The target was large ribosomal subunit protein uL23 from Helicobacter pylori.

Target sequence: MADIMDIKSILYTEKSLGLQEKGVLVVQTAQNVTKNQLKEVFKTYFGFEPLKINSLKQEGKVKRFRGKLGQRKSFKKFYVKVPEGASIAALGA

Starting antibody Fv, numbered sequentially along each chain: VH: QVQLVQSGAEVKKPGASVKVSCKASGYLFTGGGIHWVRQAPGQGLEWIGYIYPTDGDTYYNQKFKNRVTMTRDTSTSTAYMELSRLRSEDTAVYYCARMFFTVYNIGVMFMIWGQGTTLTVSS VL: DIQMTQSPSSLSASVGDRVTITCKASQSFSDFLKRFINWYQQKPGKAPKLLIYAASILASGVPSRFSGSGSGTDFTLTISPVQAEDFATYYCQQLLSLPVTFGAGTKLELK

The predicted pose of the binder on its target:
């Protein structure tokens, strides 16, 4: 089960695809978070079930430098579609 | 208008059941949970549970788990809460409320509430 | 369960006063988790009305004399200056964990 602390960042993006389409959240998570776990996080903590979630895993680069293992951060990125009725922005725009 | 409209007042005897309706307009019925909250006379707010209208998934406060059932009818955009084996301490105003989420600040709240349904349980 | 301990239970004030209502959570809310802290106003015979969400953000249409603040376990609602229409009962709320819980309420009365 995903923990709310496994969420690294959430950013709102707005797509101009149509008048009835809601924006998409860009969510960065710990490496071990799955789509199903993320759905549960949104339902439990944010009160809606995403319409869809698309994933793109981003691996950090690994370098060895003079006896140290240097690693850039690694995270998963998800695109989370917000249902039309879930967002206050649709009511208050 | 975007609103939640609840059914009218009820008077019941102990041991009976009551079913309260909450009709949502427009987009309110899908995309987020309908929560139920009650308030006994002169008392604070007490959360009962929620239903997700899209799939009918529910979660109940353990205090009510064996006595409450929440359902919905998607064709009429109406959520229902049924409370059985009524007691005098169930006398309260029952509210439905819609959980909302803000995309800009990532916040959650009960933005829209029904007008309330008064239940009186007396012998 | 997360308990929300609200104080005072009642408070008398005159129009023009500054009042502060406090709410203490039984567990700590980090800066991100305070997004799950809200405040509501309720007048007799009416449903609650959202005032503040995410601990400190005013809901649409709420006057700027209302403000919210806090972190960790301690959250406050401040009304300054109090107006005649502000005599009501105020509730804090947490939505972080189920069951959803409210403070017991603070009744603001005309002195």

Every structure and outcome here reflects how a prediction model saw the interface, and none was measured in a laboratory.

Variant 1 carried heavy-chain T102L, in CDR-H3, and predicted binding was essentially unchanged. A small polar side chain became a larger hydrophobic one, but the model could not place the antibody reliably on the target with either. The starting sequence remained the working design, the best so far and the basis for the next variant.

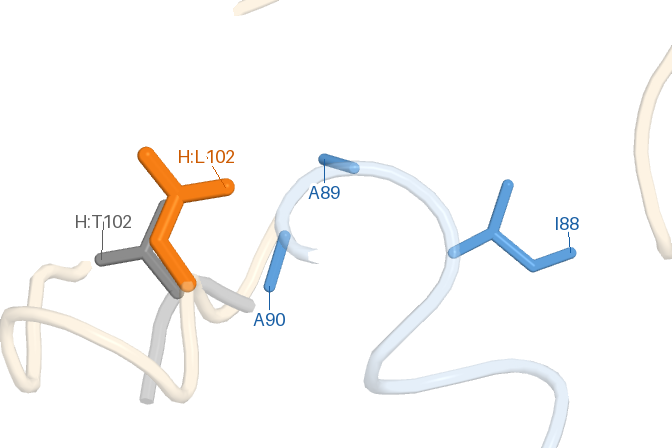
Heavy-chain T102L, with the old side chain in gray, the new one in orange and target I88, A89 and A90 in blue. The close-ups each come from a single predicted structure, whose polar contacts are dashed; a bond that most other predictions lack is treated as absent in the text.

Variant 2, heavy-chain V108L in CDR-H3, was probably a poorer predicted binder and was dropped. Leucine is as nonpolar as valine but longer and branched farther from the backbone, so shape may have mattered. No dependable contacts were available to check this.

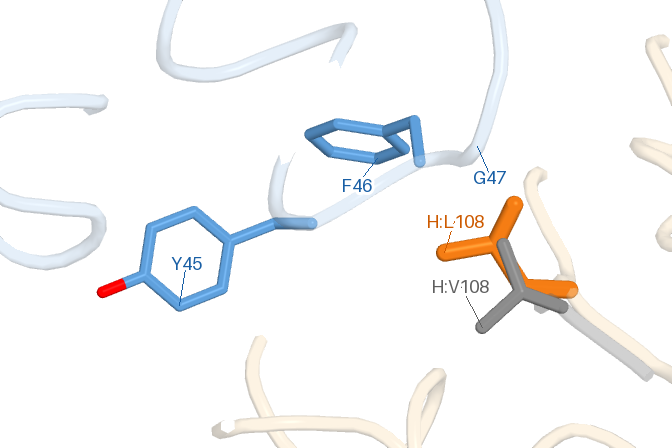
Heavy-chain V108L, shown with target Y45, F46 and G47.

In variant 3, heavy-chain G31S+M99L made little difference to predicted binding. Serine added a hydroxyl to CDR-H1, and leucine replaced a more flexible methionine in CDR-H3. The antibody's placement stayed uncertain, and neither replacement was kept.

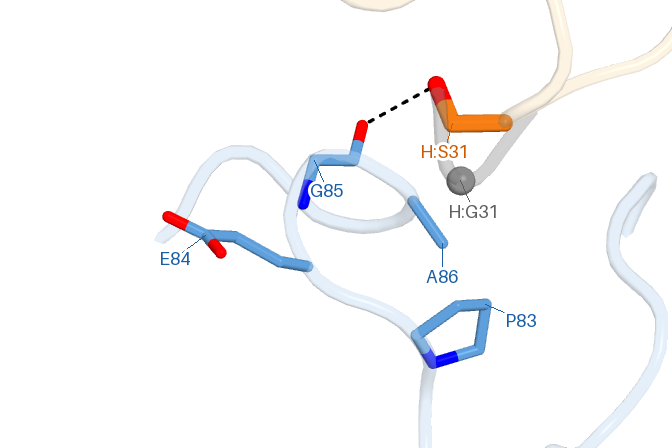
Heavy-chain G31S, shown with target P83, E84, G85 and A86.

Variant 4 combined heavy-chain R98L+F100W+I106Y and was, by the model, probably less likely to bind. CDR-H3 lost a positive charge and gained bulk at two positions. Without a settled pose, the contacts could not explain the result, and no single replacement could be blamed. All three were discarded.

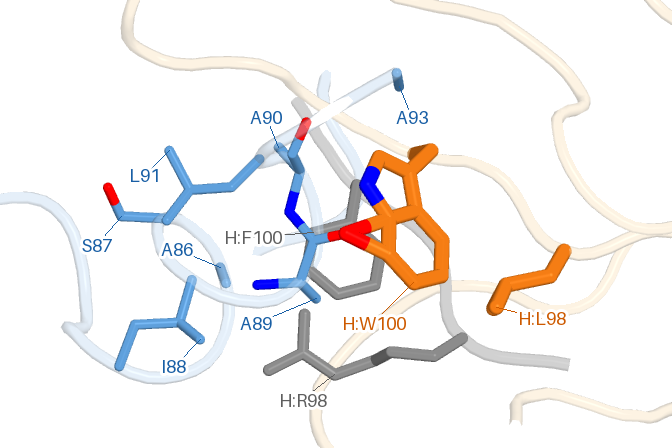
Heavy-chain F100W and R98L, shown with target A86 through L91 and A93.

Heavy-chain Y52T, variant 5, probably reduced predicted binding. Threonine kept a hydroxyl at this CDR-H2 position but gave up the ring and the reach of tyrosine. A hydroxyl alone may therefore have been insufficient, although the pose was too uncertain to show why. The working design kept its tyrosine.

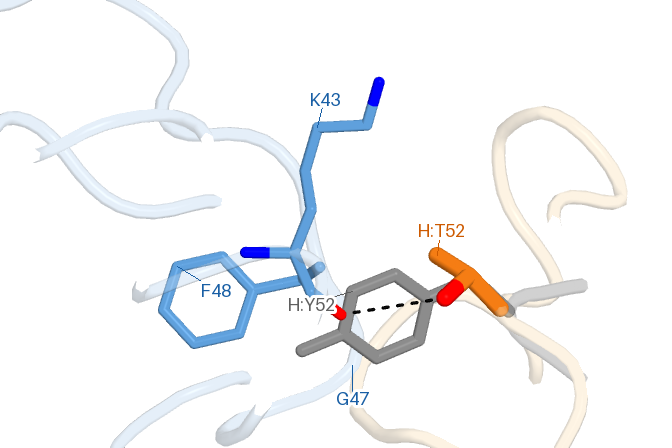
Heavy-chain Y52T with target K43, G47 and F48, the old binder superimposed on the new pose.

Variant 6 made heavy-chain Y52L at the same site, and the prediction was that it was probably damaging too. Leucine offered hydrophobic surface with neither ring nor hydroxyl. The pose again remained unresolved, but the two variants together suggested that the position needed tyrosine's size or its combination of properties, and Y52 stayed.

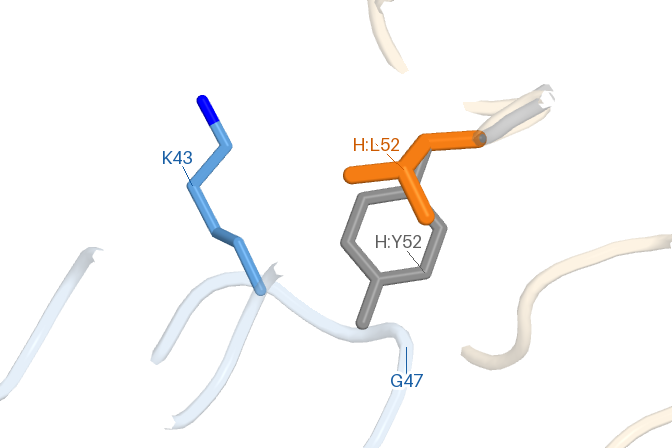
Heavy-chain Y52L with target K43 and G47, the old binder superimposed on the new pose.

Variant 7, heavy-chain F100V+I106V, was predicted to be tolerated, with no gain. Both CDR-H3 side chains shrank while staying hydrophobic, and the pair was not retained. Since neither design had a well-defined pose, the tie said little about what these residues could contribute to an interface.

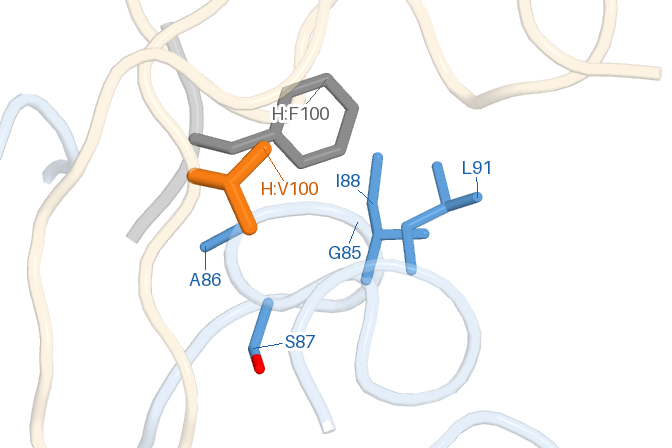
Heavy-chain F100V, shown with target G85 through I88 and L91.

With heavy-chain Y104E, variant 8 was about as likely to bind as the working design, by the model. Exchanging an aromatic ring for a carboxylate was a substantial chemical change in CDR-H3, yet it produced no reliable binding mode and was set aside.

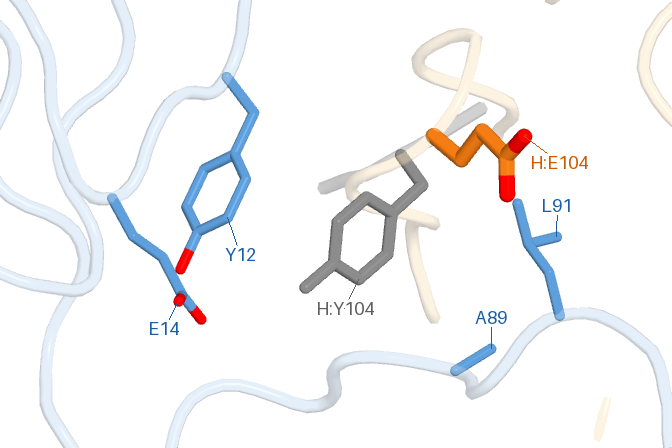
Heavy-chain Y104E, shown with target Y12, E14, A89 and L91.

Variant 9 paired heavy-chain Y27R + light-chain F32I and left predicted binding about where it was. CDR-H1 traded a ring for a positive charge, and CDR-L1 traded one for a branched aliphatic group. There were still no trustworthy contacts to compare, and the starting sequence remained the working design.

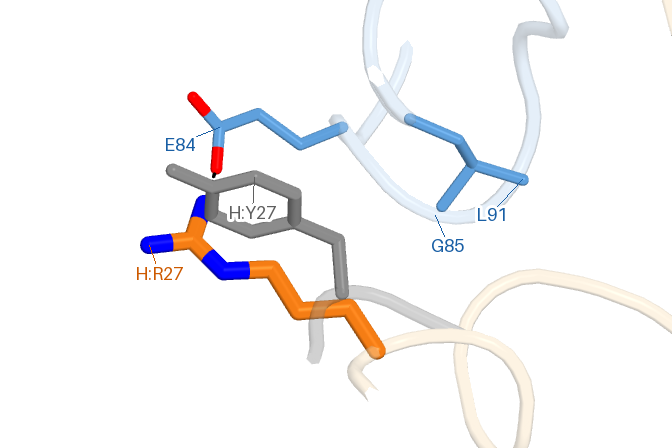
Heavy-chain Y27R, shown with target E84, G85 and L91.

Variant 10 carried heavy-chain G32N+G33T, in CDR-H1, and was a far better predicted binder. The model now placed the antibody in a defined pose. Heavy-chain N32 formed a hydrogen bond to the backbone of target F46, and both N32 and T33 rested against target G47, a loop residue just past the end of a helix.

A target glycine leaves the nearby backbone accessible, which suits short polar side chains that can approach closely. Replacing two consecutive binder glycines may also have restricted the shapes open to CDR-H1. Both explanations were inferences, and the credit belonged to the pair because neither replacement was tried alone. This variant became the working design.

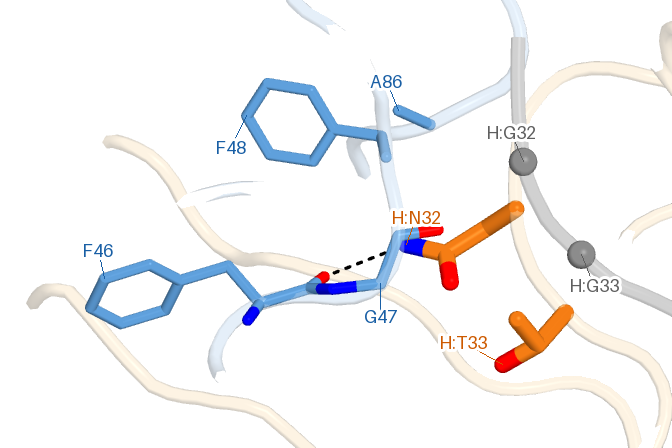
Heavy-chain G32N+G33T, shown with target F46, G47, F48 and A86.

In variant 11, heavy-chain L28T+T54K + light-chain L96V improved predicted binding. In CDR-H2, heavy-chain T54 had made no consistent contact, whereas the longer, positively charged K54 formed a salt bridge with target E49. The other two replacements loosened their packing. Heavy-chain L28 in CDR-H1 had lain against target E84 and G85, while T28 only grazed G85. Light-chain L96 in CDR-L3 had leaned on target Y45, while V96 just brushed target I4, M5 and Y45.

Elsewhere, heavy-chain N32 moved its hydrogen bond from the backbone of target F46 to that of G47. Heavy-chain M99 gained contact with target G47 and light-chain L98 with target T44, while light-chain F32 lost target I4. The salt bridge was a plausible source of the gain, but it was not isolated from these other changes. All three replacements were carried forward.

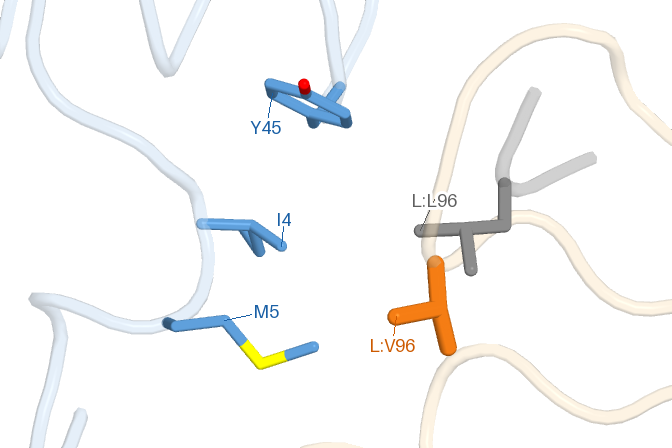
Light-chain L96V, shown with target I4, M5 and Y45.

Variant 12 introduced heavy-chain M99N+F100Y+G107A into CDR-H3, a set predicted to be tolerated. Heavy-chain M99 had made nonpolar contact with target F46 and G47, and N99 instead hydrogen-bonded to the F46 backbone. Heavy-chain Y100 met target I88 as phenylalanine had, and position 107 had no lasting contact in either form.

Heavy-chain F101 and Y104 picked up target V82 and L91, respectively, but the heavy-chain K54 salt bridge disappeared, as did the contact of light-chain F36 with target Y45. Gains and losses may have cancelled, and the working design stayed as it was.

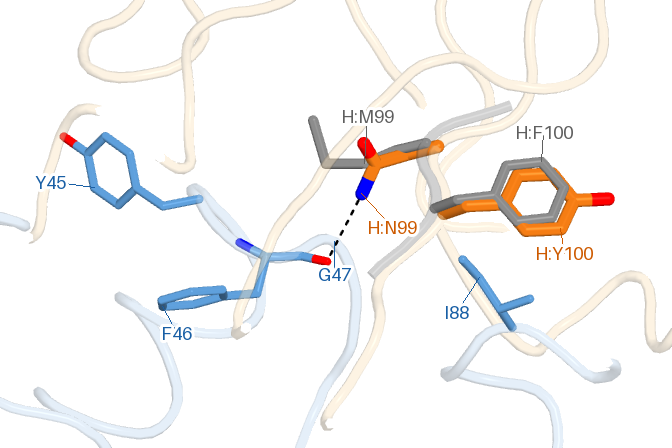
Heavy-chain M99N and F100Y, shown with target Y45, F46, G47 and I88.

Light-chain F32I on its own, variant 13, left predicted binding practically unchanged. The CDR-L1 phenylalanine had spanned target I7 and I10, while the smaller isoleucine reached only I10. Among other shifts, heavy-chain V103 gained a backbone hydrogen bond with target I88, and heavy-chain M99 lost target G47. The ring appeared dispensable, but removing it brought no advantage and F32 was retained.

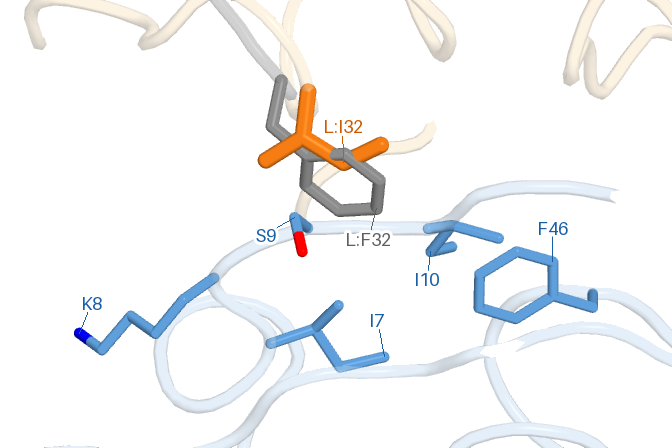
Light-chain F32I, shown with target I7 through I10 and F46.

Variant 14, heavy-chain T102D, was predicted to stabilize the complex slightly. This CDR-H3 residue lay against target I88 both before and after, and the new carboxylate formed no salt bridge. Its neighbors gained packing, heavy-chain F101 with target V82 and heavy-chain V103 with target S87. Meanwhile, heavy-chain N32 lost its hydrogen bonds to the backbone of target G47 and A86, and heavy-chain Y52 lost target F48.

Aspartate may have subtly adjusted the loop, though the contacts did not clearly explain the small gain. Leucine had made no difference here, but in a design without a defined pose, so the two results were not directly comparable. D102 joined the working design.

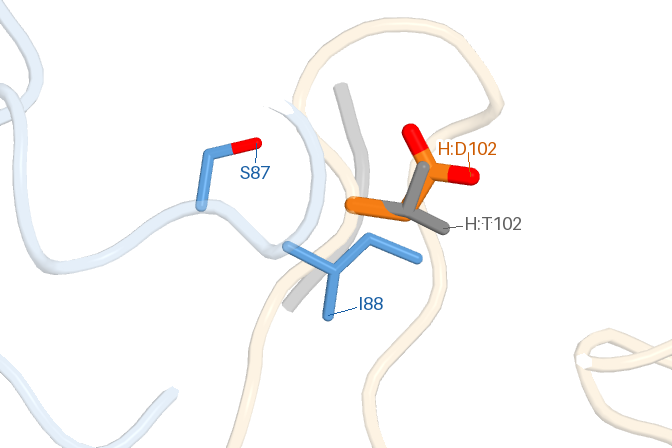
Heavy-chain T102D, shown with target S87 and I88.

Variant 15 carried heavy-chain M99L alone and was neither a better nor a poorer predicted binder. Leucine kept this CDR-H3 position against target G47 and added target F46. Heavy-chain D102 shifted from target I88 to A90, hydrogen-bonding to its backbone, and light-chain Y53 also reached A90, while heavy-chain F101 lost target V82. Either hydrophobic side chain seemed to suit the site, and methionine stayed.

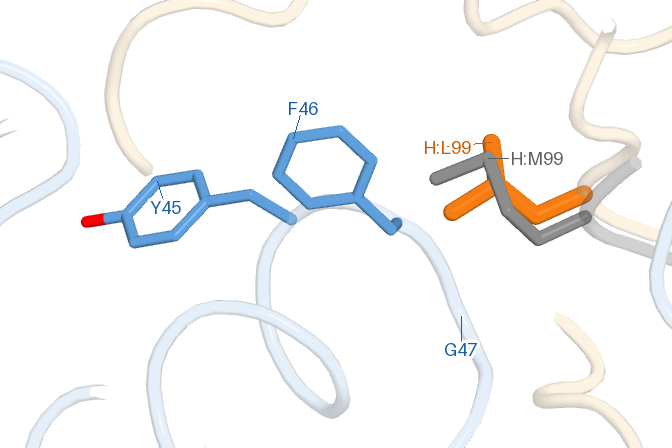
Heavy-chain M99L, shown with target Y45, F46 and G47.

In variant 16, heavy-chain F101S was predicted to be tolerated. The CDR-H3 phenylalanine had nestled among target L25, F46, F48 and V82, while its backbone hydrogen-bonded to target A86, S87 and I88. Serine kept the F48 contact and the bonds to S87 and I88, and added a hydrogen bond to the backbone of target F46.

Removing a ring from such a hydrophobic cluster would ordinarily be expected to cost binding. Here, heavy-chain V103 gained contact with target F48 and heavy-chain I106 with target F46, so neighboring side chains and the surviving backbone bonds may have compensated. With no net gain, the replacement was not adopted.

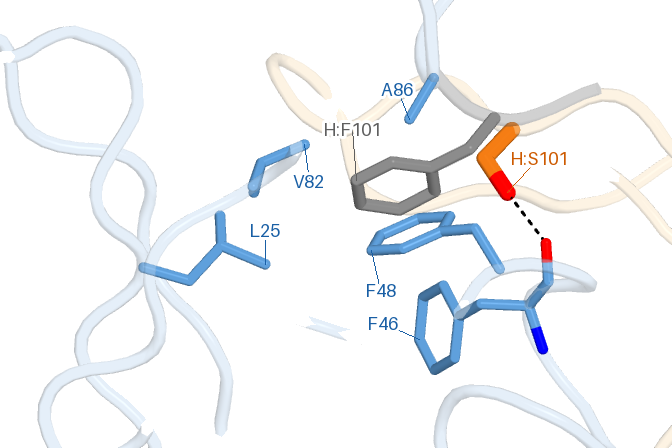
Heavy-chain F101S, shown with target L25, F46, F48, V82 and A86.

With light-chain F32T in variant 17, predicted binding held level. Threonine lost target I7, kept I10 and hydrogen-bonded to the backbone of target K8, as a small hydroxyl side chain can beside a strand. Elsewhere, heavy-chain F101 and V103 lost their hydrogen bonds to target S87, while heavy-chain Y104 gained one to target A90. Like isoleucine, threonine suggested that this CDR-L1 position did not require a ring. The working design was unchanged.

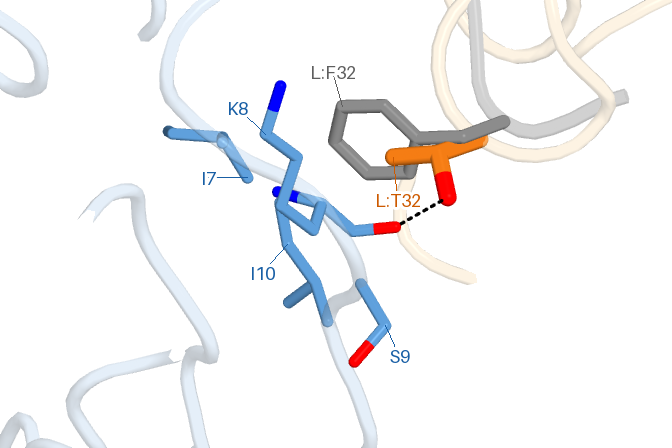
Light-chain F32T, shown with target I7, K8, S9 and I10.

Variant 18 combined heavy-chain G31V+R98Y + light-chain L98V and was, by the model, about equally likely to bind. In CDR-H1, heavy-chain G31 had only skimmed target G47 and F48, whereas V31 settled against target G85 and A86. Heavy-chain R98 in CDR-H3 had faintly touched those last two residues, and Y98 found no regular partner. Shortening light-chain L98 in CDR-L3 reduced its packing with target T44 to a glancing contact with T44 and Y45.

Heavy-chain Y27 also gained a hydrogen bond to the backbone of target G85. Heavy-chain D55 and D57 no longer sat near the like charges of target E49 and E40, though D57 lost its packing with target K43. These changes apparently balanced, and none of the replacements was kept.

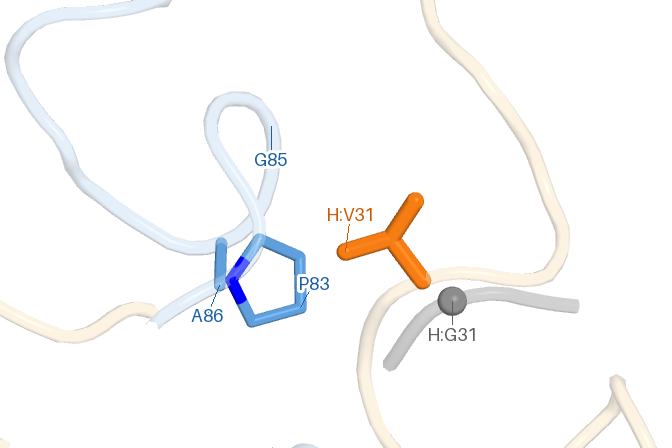
Heavy-chain G31V, shown with target P83, G85 and A86.

The best design overall was variant 14, which differed from the start by heavy-chain L28T+G32N+G33T+T54K+T102D + light-chain L96V. It was a far better predicted binder than the starting antibody, with an interface modelled at moderate confidence.

Final sequence: VH: QVQLVQSGAEVKKPGASVKVSCKASGYTFTGNTIHWVRQAPGQGLEWIGYIYPKDGDTYYNQKFKNRVTMTRDTSTSTAYMELSRLRSEDTAVYYCARMFFDVYNIGVMFMIWGQGTTLTVSS VL: DIQMTQSPSSLSASVGDRVTITCKASQSFSDFLKRFINWYQQKPGKAPKLLIYAASILASGVPSRFSGSGSGTDFTLTISPVQAEDFATYYCQQLVSLPVTFGAGTKLELK

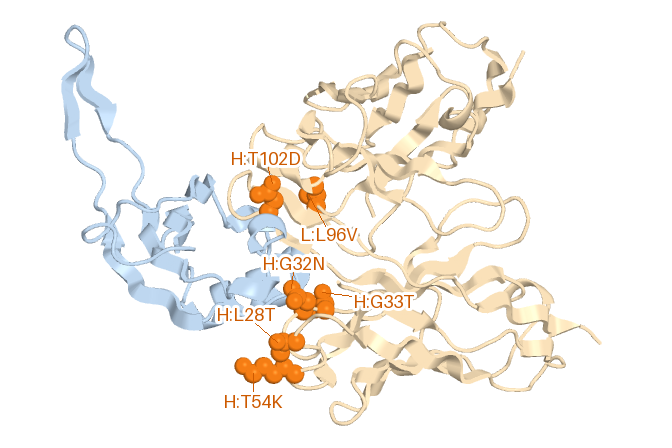
The whole final complex, with the target in pale blue, the binder in pale orange and the side chains that differ from the start as orange spheres.

Against this target, the predictions most strongly favored asparagine and threonine together, in place of glycines, at heavy-chain 32 and 33 beside target G47. In the final complex, T33 held that glycine through both packing and a backbone hydrogen bond. They also favored tyrosine at heavy-chain 52, which lay against target K43 and E49 and hydrogen-bonded to the E49 backbone. Complementary polar groups surrounded it: heavy-chain K54 paired with target E49, heavy-chain D55 and D57 with target K43, and heavy-chain Y50 with target T44. Lysine at 54 was favored only as part of a set, alongside smaller residues at heavy-chain 28 and light-chain 96.

The remaining modelled interface was largely hydrophobic. Heavy-chain F100 and M111 covered target I88, heavy-chain F101 and V103 met target L25 and V82 while their backbones bonded to S87, and heavy-chain Y104, I106 and V108 touched target Y12, I10 and F46, respectively. Light-chain F32, L33 and F36 covered the nonpolar residues near the target's N-terminus. Aspartate was slightly preferred to threonine at heavy-chain 102, while heavy-chain 99 and 101 and light-chain 32 accepted smaller polar residues that could bond to the target's backbone. The predictions argued for avoiding the glycine pair at heavy-chain 32 and 33 and, more tentatively because those variants lacked a reliable pose, threonine or leucine at heavy-chain 52, leucine at heavy-chain 108, and the heavy-chain combination R98L+F100W+I106Y.